# Designing a helical minibinder against a Flavobacteriales amidase

A protein surface that mixes charged side chains, aromatic rings and exposed backbone poses a difficult chemical problem. A binder has to cover the rings and replace the water around the polar groups without leaving any of them buried and unpaired. The site considered here, on an N-acetylmuramoyl-L-alanine amidase from Flavobacteriales, was such a surface.

Target sequence: MLNAEYKLEEKKMREIKEIHIHCSATKQIVSADTIRRWHTSEPRNWSDIGYHYVITGQIEFGRPLHRMPASARGHNKHAVAICYSGGLNPETGKPEDTRTPRQKELMIKLIKQLKAKYPKAKIHGHRDLSVDRDGDGVEKHEFMKMCPCFDAEVEYMDYQPEGFIPKSKVGKDEKAKRNKVRASSKKSSTTSS

Starting binder, a 63-residue minibinder: MSFLDEVDLSEFPEDQREKYKERIEAVKKYLRTGEKPPSEKAMNLYFAVMIGELEEIIEEIKR

Predicted structure:
Amino acid sequence: MLNAEYKLEEKKMREIKEIHIHCSATKQIVSADTIRRWHTSEPRNWSDIGYHYVITGQIEFGRPLHRMPASARGHNKHAVAICYSGGLNPETGKPEDTRTPRQKELMIKLIKQLKAKYPKAKIHGHRDLSVDRDGDGVEKHEFMKMCPCFDAEVEYMDYQPEGFIPKSKVGKDEKAKRNKVRASSKKSSTTSS
Amino acid sequence: MSFLDEVDLSEFPEDQREKYKERIEAVKKYLRTGEKPPSEKAMNLYFAVMIGELEEIIEEIKR
């Protein structure tokens, strides 16, 4: 309702600080137009698809970038939302990383383009965004704990800003992870190998 | 899917509970056995639950 009062003649660019990775939570690859129809239907009646980009066999456009996405309540203001089409095993309907090799390639291509524009932007998976501090119900939904069904913060580590620490690497199991992190550290490569 | 099992139909207006129950059941059938997504209205509800905005839907239909 209040967003309808933003009747600017020219697009007003918002500050972009984050790139959020989602999946459509479908058993098939569905198009941006299909997702748009779902999102704009009743009862929610959104004015447009909630994501900026949908990755199918190509990069499909969703909501314009000057609008915040409608994909992760409490986290949308400074985000660009990328949704790959899929995320459920076609036979079982269970959460799974269903990205094809083509989708993986396209997602990297798009992330590179966005990072060229927003070099300080952090990249998060949907599941990395939530702590149910507001009682908005995000923690109650098992798919929210899984979306986008892969560790986006780690997978896109090459595109994170300096000093970024993936949520999955924060202090949970120091004994199991210490050797892998230490072996991959650039500082440990200064000699002896 | 267990997250659809957590939808509390009693939070919907009484005169609309059967409608939303049917939509939830259609999504559950799709997830379990279906090859095609159910109706746009059922998928709308599914997306709202998936992104944690069910309370917003309930508030909108009460209003």

All structures were computed, as was every judgment that a change strengthened, weakened or preserved binding; nothing was measured. In each round, a script made replacements in the best design so far, called the reference. Replacements always refer to binder residues.

## Helix 3, helix 4 and the neighbouring loops

Round 1 tested Met1→Phe + Glu40→Val + Asn44→Asp, and predicted affinity turned out far lower. The binder's Glu40 had formed a salt bridge with target Arg37, and its Asn44 had hydrogen-bonded to the backbone of target Trp38, His39, Ser41 and Arg44. Met1 had only grazed the target. Valine cannot form a salt bridge, and aspartate lacks the amide NH₂ that donates to backbone carbonyls. Either loss could have mattered, but the variant had no reliable docked structure, and the replacements were not separated.

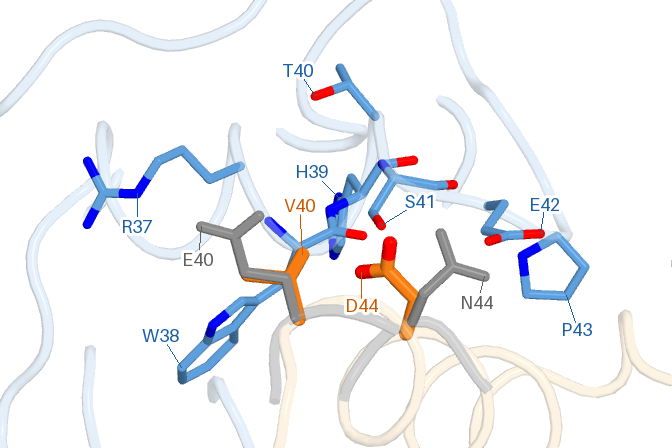
Asn44→Asp and Glu40→Val overlaid on the reference pose near target Arg37, Trp38 and His39, with old side chains in gray, new ones in orange and target residues in blue. Only one of the repeated predictions is pictured each time, with dashes for its possible hydrogen bonds; the text goes by what most predictions agree on, which may be fewer bonds.

In round 2, the Gly52→Ala + Glu56→Asp + Ile57→Leu variant probably bound much worse, according to the prediction. Target Arg73 had been held by the backbone of binder Gly52 and by a salt bridge from Glu56, while Ile57 rested on target Pro43 and Arg44. The new side chains could not be placed with confidence. Alanine restricts a loop's backbone, aspartate shortens an acid's reach and leucine moves a branch point, so each was a plausible cause.

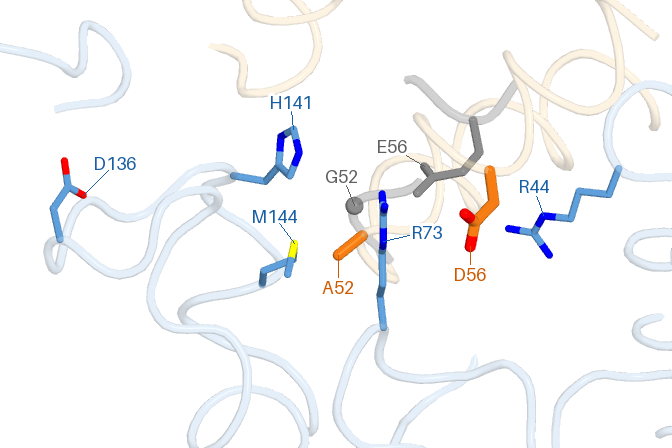
Gly52→Ala and Glu56→Asp, shown with target Arg44 and Arg73.

Round 3 introduced Glu35→Arg, whose computed effect on target engagement was about neutral. Binder Glu35 had hydrogen-bonded to target Gln28 through its backbone. The arginine only brushed Gln28, and binder Phe3 also lost its packing on target His141. Tolerance of a charge reversal suggested that this side chain contributed little. With no gain, the starting design remained the reference.

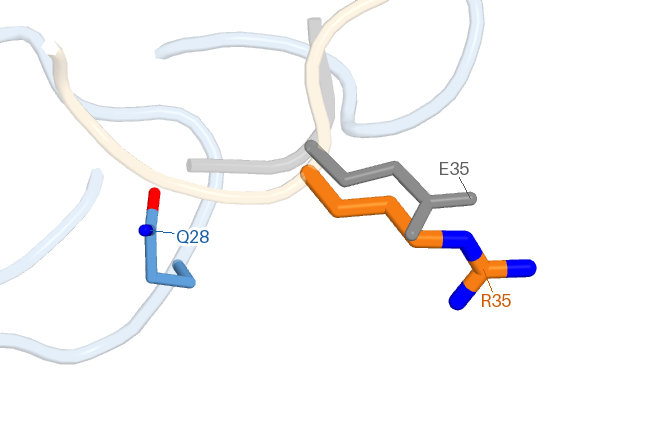
Glu35→Arg beside target Gln28.

Round 4 made the replacement Lys41→Arg, which was predicted to be strongly destabilizing for binding. The lysine had lain against target Glu42 and formed a salt bridge with it. Arginine kept the charge, yet no dependable pose emerged. Its broad, flat guanidinium group may have fitted poorly where the slimmer lysine sat.

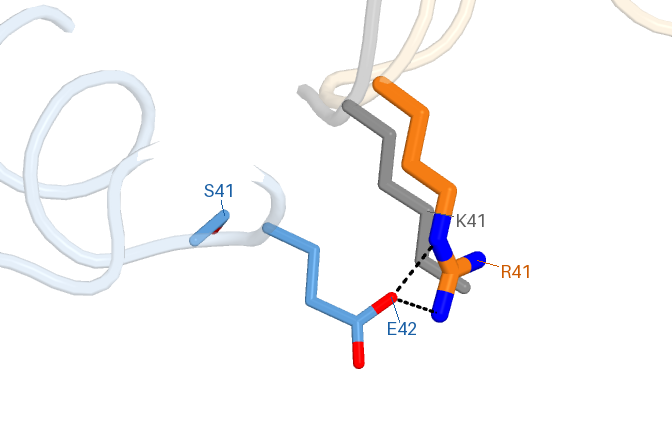
Lys41→Arg near target Ser41 and Glu42.

## The surface around the target's tryptophans

Relative to the reference, round 5's Lys36→Leu + Phe47→Tyr + Glu53→Asp was expected to bind far worse. Binder Phe47 had packed against target Ser24, Trp38 and His39, and Glu53 had paired with target Arg44, whereas Lys36 scarcely reached target Gln28. The variant's placement was uncertain, and this round alone could not distinguish the enlarged ring from the shortened acid or the lost lysine.

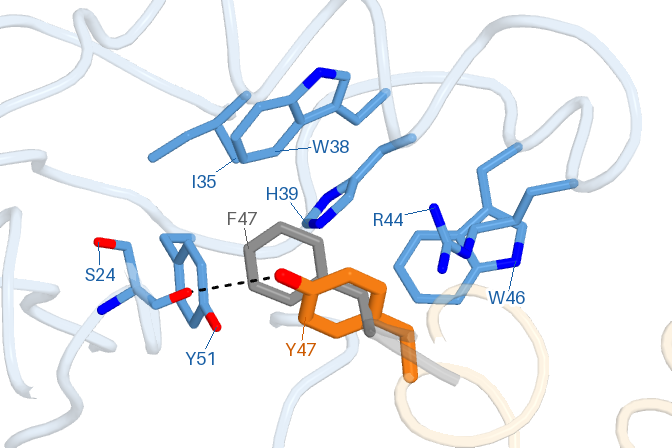
Phe47→Tyr among target Ser24, Trp38 and His39.

In round 6, the binder carrying Tyr20→Phe + Met43→Leu + Ile51→Asn showed a large loss of predicted affinity. The original residues had packed on target Pro43, Trp38 and Trp46, respectively. The replacements removed a hydroxyl, exchanged a flexible chain for a branched one and made a nonpolar position polar. Without a trustworthy complex, the loss could not be assigned to any one of them.

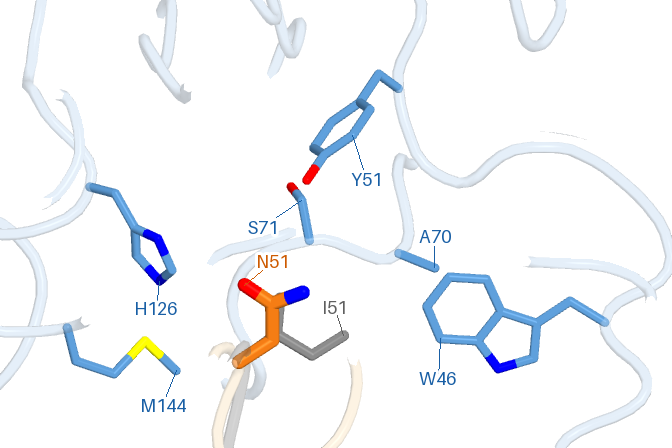
Ile51→Asn overlaid on the reference pose near target Trp46.

Round 7 combined Glu35→Lys + Pro37→Val + Ile51→Met, after which computed affinity was much lower. Binder Pro37 had packed on target Gln28 and Trp38, and Ile51 on target Trp46; the new contacts could not be established. Position 35 had already tolerated a positive charge, so the other replacements seemed likelier causes. Removing proline could have loosened the loop leading into helix 3.

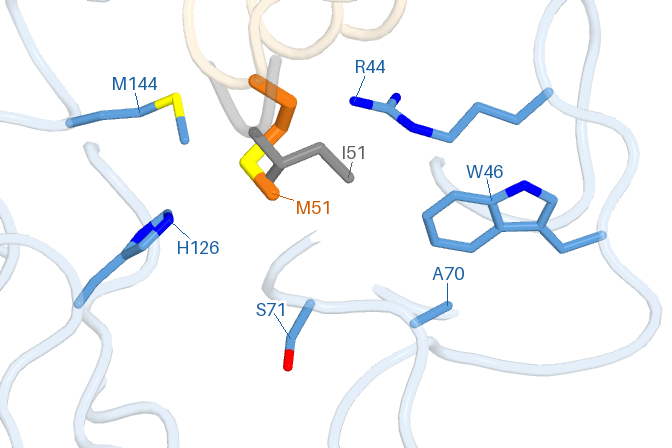
Ile51→Met with target Arg44 and Trp46.

The round 8 variant carried Phe47→Tyr alone and probably bound far worse, as modelled, with no convincing pose. The only addition was a hydroxyl on the ring that had nestled against target Ser24, Trp38 and His39. That group may have lacked room or a hydrogen-bond partner. This replacement was enough to account for the loss in round 5, which therefore said little about its companions.

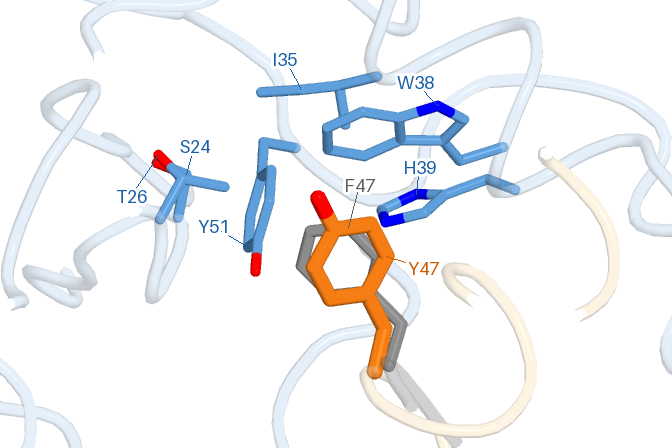
Phe47→Tyr overlaid on the reference pose near target Ser24, Trp38 and His39.

## The target stretch from Arg37 to Arg44

Round 9 tested Lys41→Leu, and predicted target engagement was sharply reduced. Leucine offered a nonpolar surface but no charge to answer target Glu42, and the binder found no well-defined position. Since arginine had also fared badly, the position seemed to need lysine's particular combination of a slender chain and a positive tip.

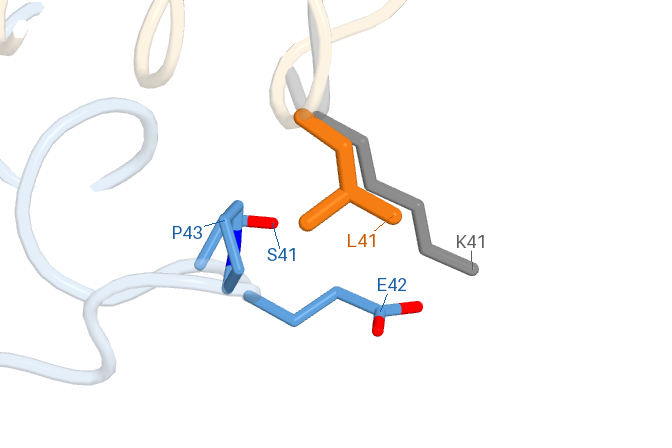
Lys41→Leu overlaid on the reference pose beside target Glu42 and Pro43.

Round 10 brought Glu40→Asp + Glu53→Asp + Ile57→Val, a set predicted to be stabilizing for binding. Binder Asp40 kept the packing and the salt bridge to target Arg37, and added a hydrogen bond to target Trp38. Where Glu53 had paired only with target Arg44, Asp53 packed against it and formed salt bridges with both Arg44 and Arg73. Val57 still rested on target Pro43 and Arg44. Elsewhere, binder Ile61 gained packing on target Pro43, while Phe3 lost contact with target His141.

Each side chain had become one carbon shorter with its chemistry intact. Shorter acids have less flexibility to give up on binding and may have suited the spacing better, although no single replacement could be credited. All three were carried forward in the new reference.

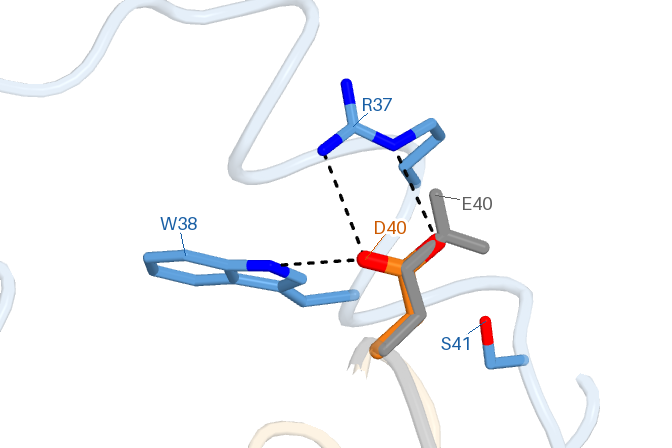
Glu40→Asp with target Arg37, Trp38 and Ser41.

Relative to this reference, Ile61→Phe in round 11 was predicted to bind much worse. The isoleucine had packed on target Pro43, but the phenylalanine made no lasting contact with the target, and binder Met1 lost its packing on target Pro95. Aromatic rings often stack well on proline, but this one may have been too large or wrongly angled to do so.

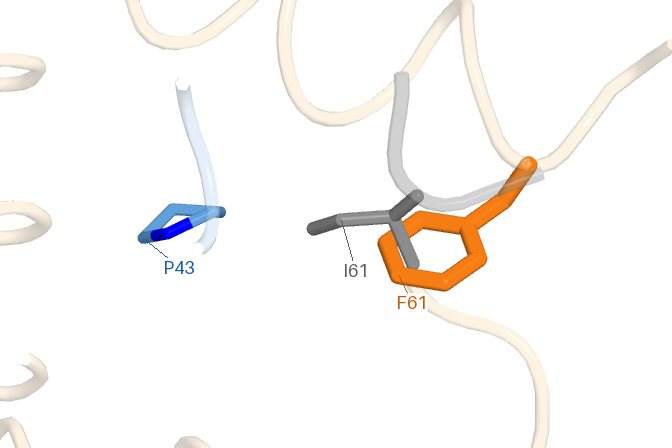
Ile61→Phe and target Pro43.

## Helix 1 and the target segment around His141

In round 12, the binder with Ser2→Asp + Met50→Lys + Ile51→Asn showed a steep drop in expected affinity and could not be docked reliably. Binder Met50 had packed between target Ala25 and Phe143, a nonpolar setting that would poorly accommodate lysine's charge. Ser2 had lightly touched target Glu142, which aspartate might repel, and Ile51 had lain on target Trp46. As in round 6, the effect of Asn51 itself was not isolated.

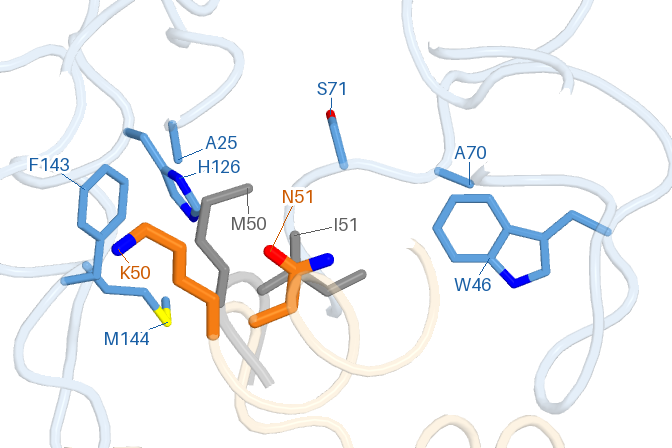
Met50→Lys and Ile51→Asn overlaid on the reference pose near target Ala25, Trp46 and Phe143.

Round 13 tested Glu6→Ile, and modelled affinity came out far lower, with the binding pose unresolved. The glutamate had made only glancing contact with target Lys140 and His141, so the contacts did not explain a loss this large.

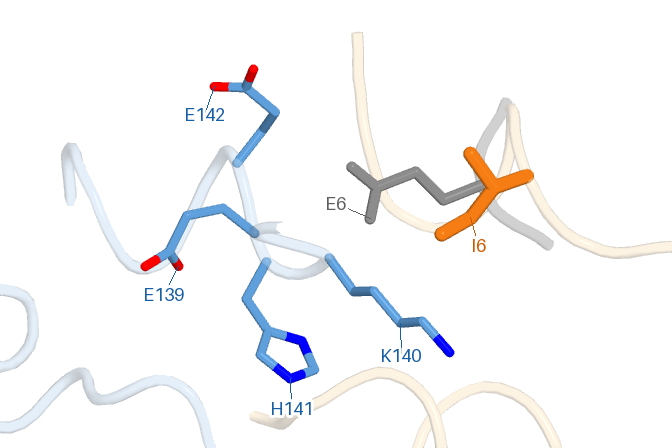
Glu6→Ile overlaid on the reference pose near target Lys140 and His141.

The Glu6→Leu variant of round 14 probably bound much worse too, by the same computation, and it also lacked a credible pose. Leucine is a good helix former, so isoleucine's β-branching was unlikely to be the whole explanation. Both replacements removed an acid near target Lys140, suggesting that charge or polarity mattered at this edge, either for long-range attraction or for the binder's own structure.

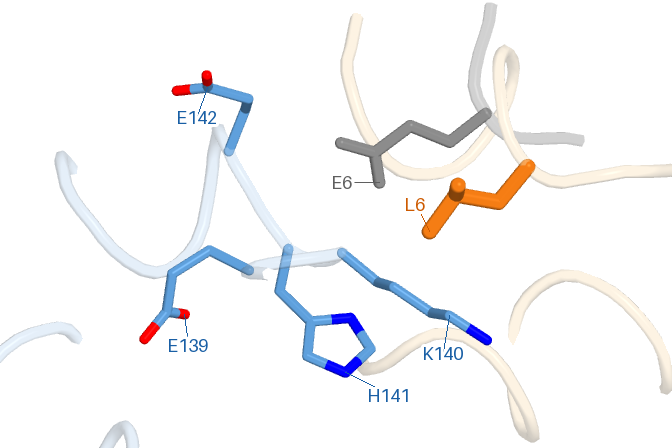
Glu6→Leu overlaid on the reference pose near target Lys140 and His141.

## Along the face of helix 3

Round 15 introduced Ile51→Asp, and predicted target engagement improved. The binder gave up isoleucine's packing on target Trp46 and gained a salt bridge to target Arg44. Binder Asn44 also adjusted: it gained packing on target Trp38 and His39, lost packing on Ser41, and traded its hydrogen bond to the backbone of Arg44 for one to the side chain. Binder Met1 no longer packed on target Pro95.

An acid beside the target's arginine was apparently worth more than the nonpolar contact it displaced. Neither asparagine nor methionine could have supplied that charge, though both had been tried only alongside other replacements. Asp51 was carried into the reference.

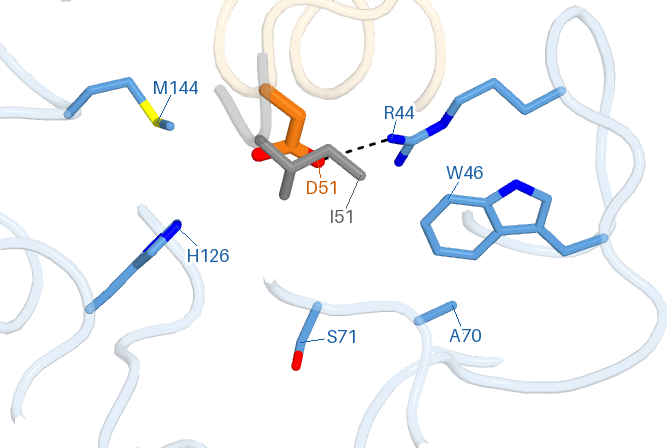
Ile51→Asp with target Arg44 and Trp46.

Round 16's replacement, Met43→Glu, was computed to be severely destabilizing for binding and left no clear bound arrangement. The methionine had covered part of target Trp38. A carboxylate there would probably have had to shed water to lie against the indole ring, with little in return. Leucine, tried within a group in round 6, had offered no evidence that another nonpolar side chain would serve.

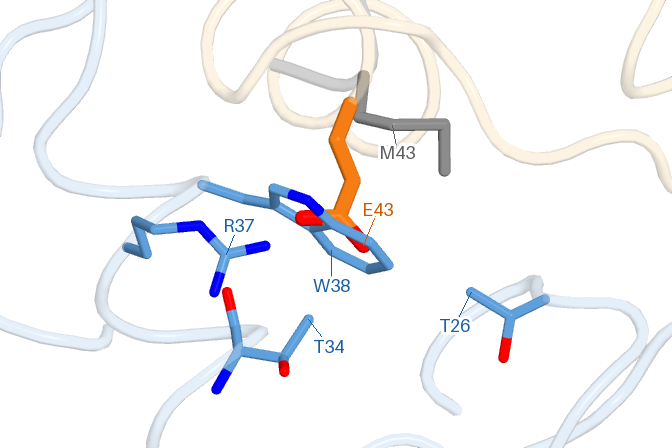
Met43→Glu overlaid on the reference pose near target Arg37 and Trp38.

Relative to the reference, Asn44→Arg in round 17 was predicted to bind far worse, and its pose was indeterminate. The compact amide had hydrogen-bonded to the backbone of target Trp38, His39 and Ser41. Arginine can donate hydrogen bonds too, but it was probably too long for this niche, and it brought a positive charge near the target's own Arg44. With the less clear-cut aspartate result of round 1, this pointed to a need for a small, neutral donor.

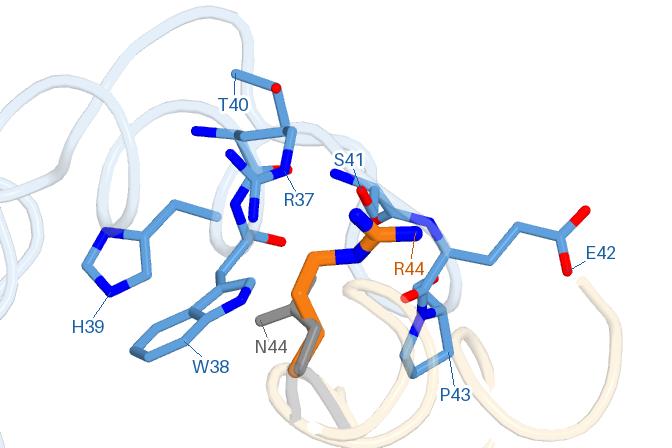
Asn44→Arg overlaid on the reference pose beside target residues Arg37 to Pro43.

## What this target asks of a binder

The best design overall came from round 15 and carried Glu40→Asp + Ile51→Asp + Glu53→Asp + Ile57→Val. It was predicted to bind far better than the starting design, with a confidently modelled interface.

Final sequence: MSFLDEVDLSEFPEDQREKYKERIEAVKKYLRTGEKPPSDKAMNLYFAVMDGDLEEVIEEIKR

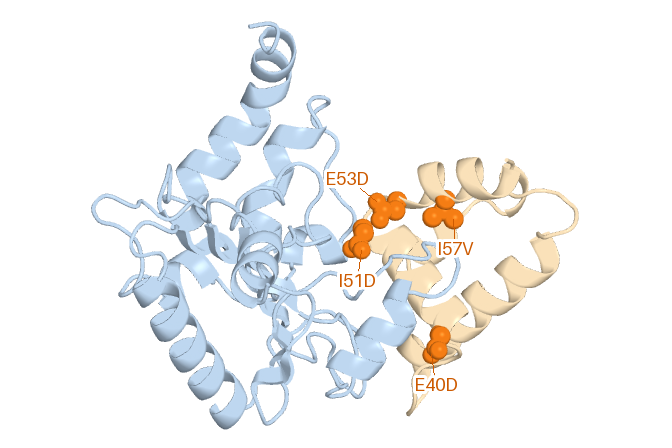
The final complex, with the target in pale blue, the binder in pale orange and the side chains that differ from the start as orange spheres.

The predictions favored acids placed against the target's arginines: binder Asp40 at Arg37, Asp51 and Asp53 at Arg44, and Asp53 and Glu56 at Arg73. They favored nonpolar cover for target Trp38 from binder Pro37, Met43 and Phe47, with Met50 against target Ala25 and Phe143, and Val57 on target Pro43. At the centre, binder Asn44 supplied a small amide to the target's exposed backbone. Binder Tyr30 and the backbone of the following loop held target Lys27 and Gln28, although Tyr30 was never varied.

Lysine remained preferred at binder position 41, even though the final model showed it packing on target Glu42 without the earlier salt bridge. The predictions argued against a hydroxyl on Phe47, an acid at position 43, bulkier residues at 44 or 61, and nonpolar replacements for Glu6. Overall, they favored short acids where a target arginine was within reach and closely fitted, uncharged side chains over the ring of Trp38.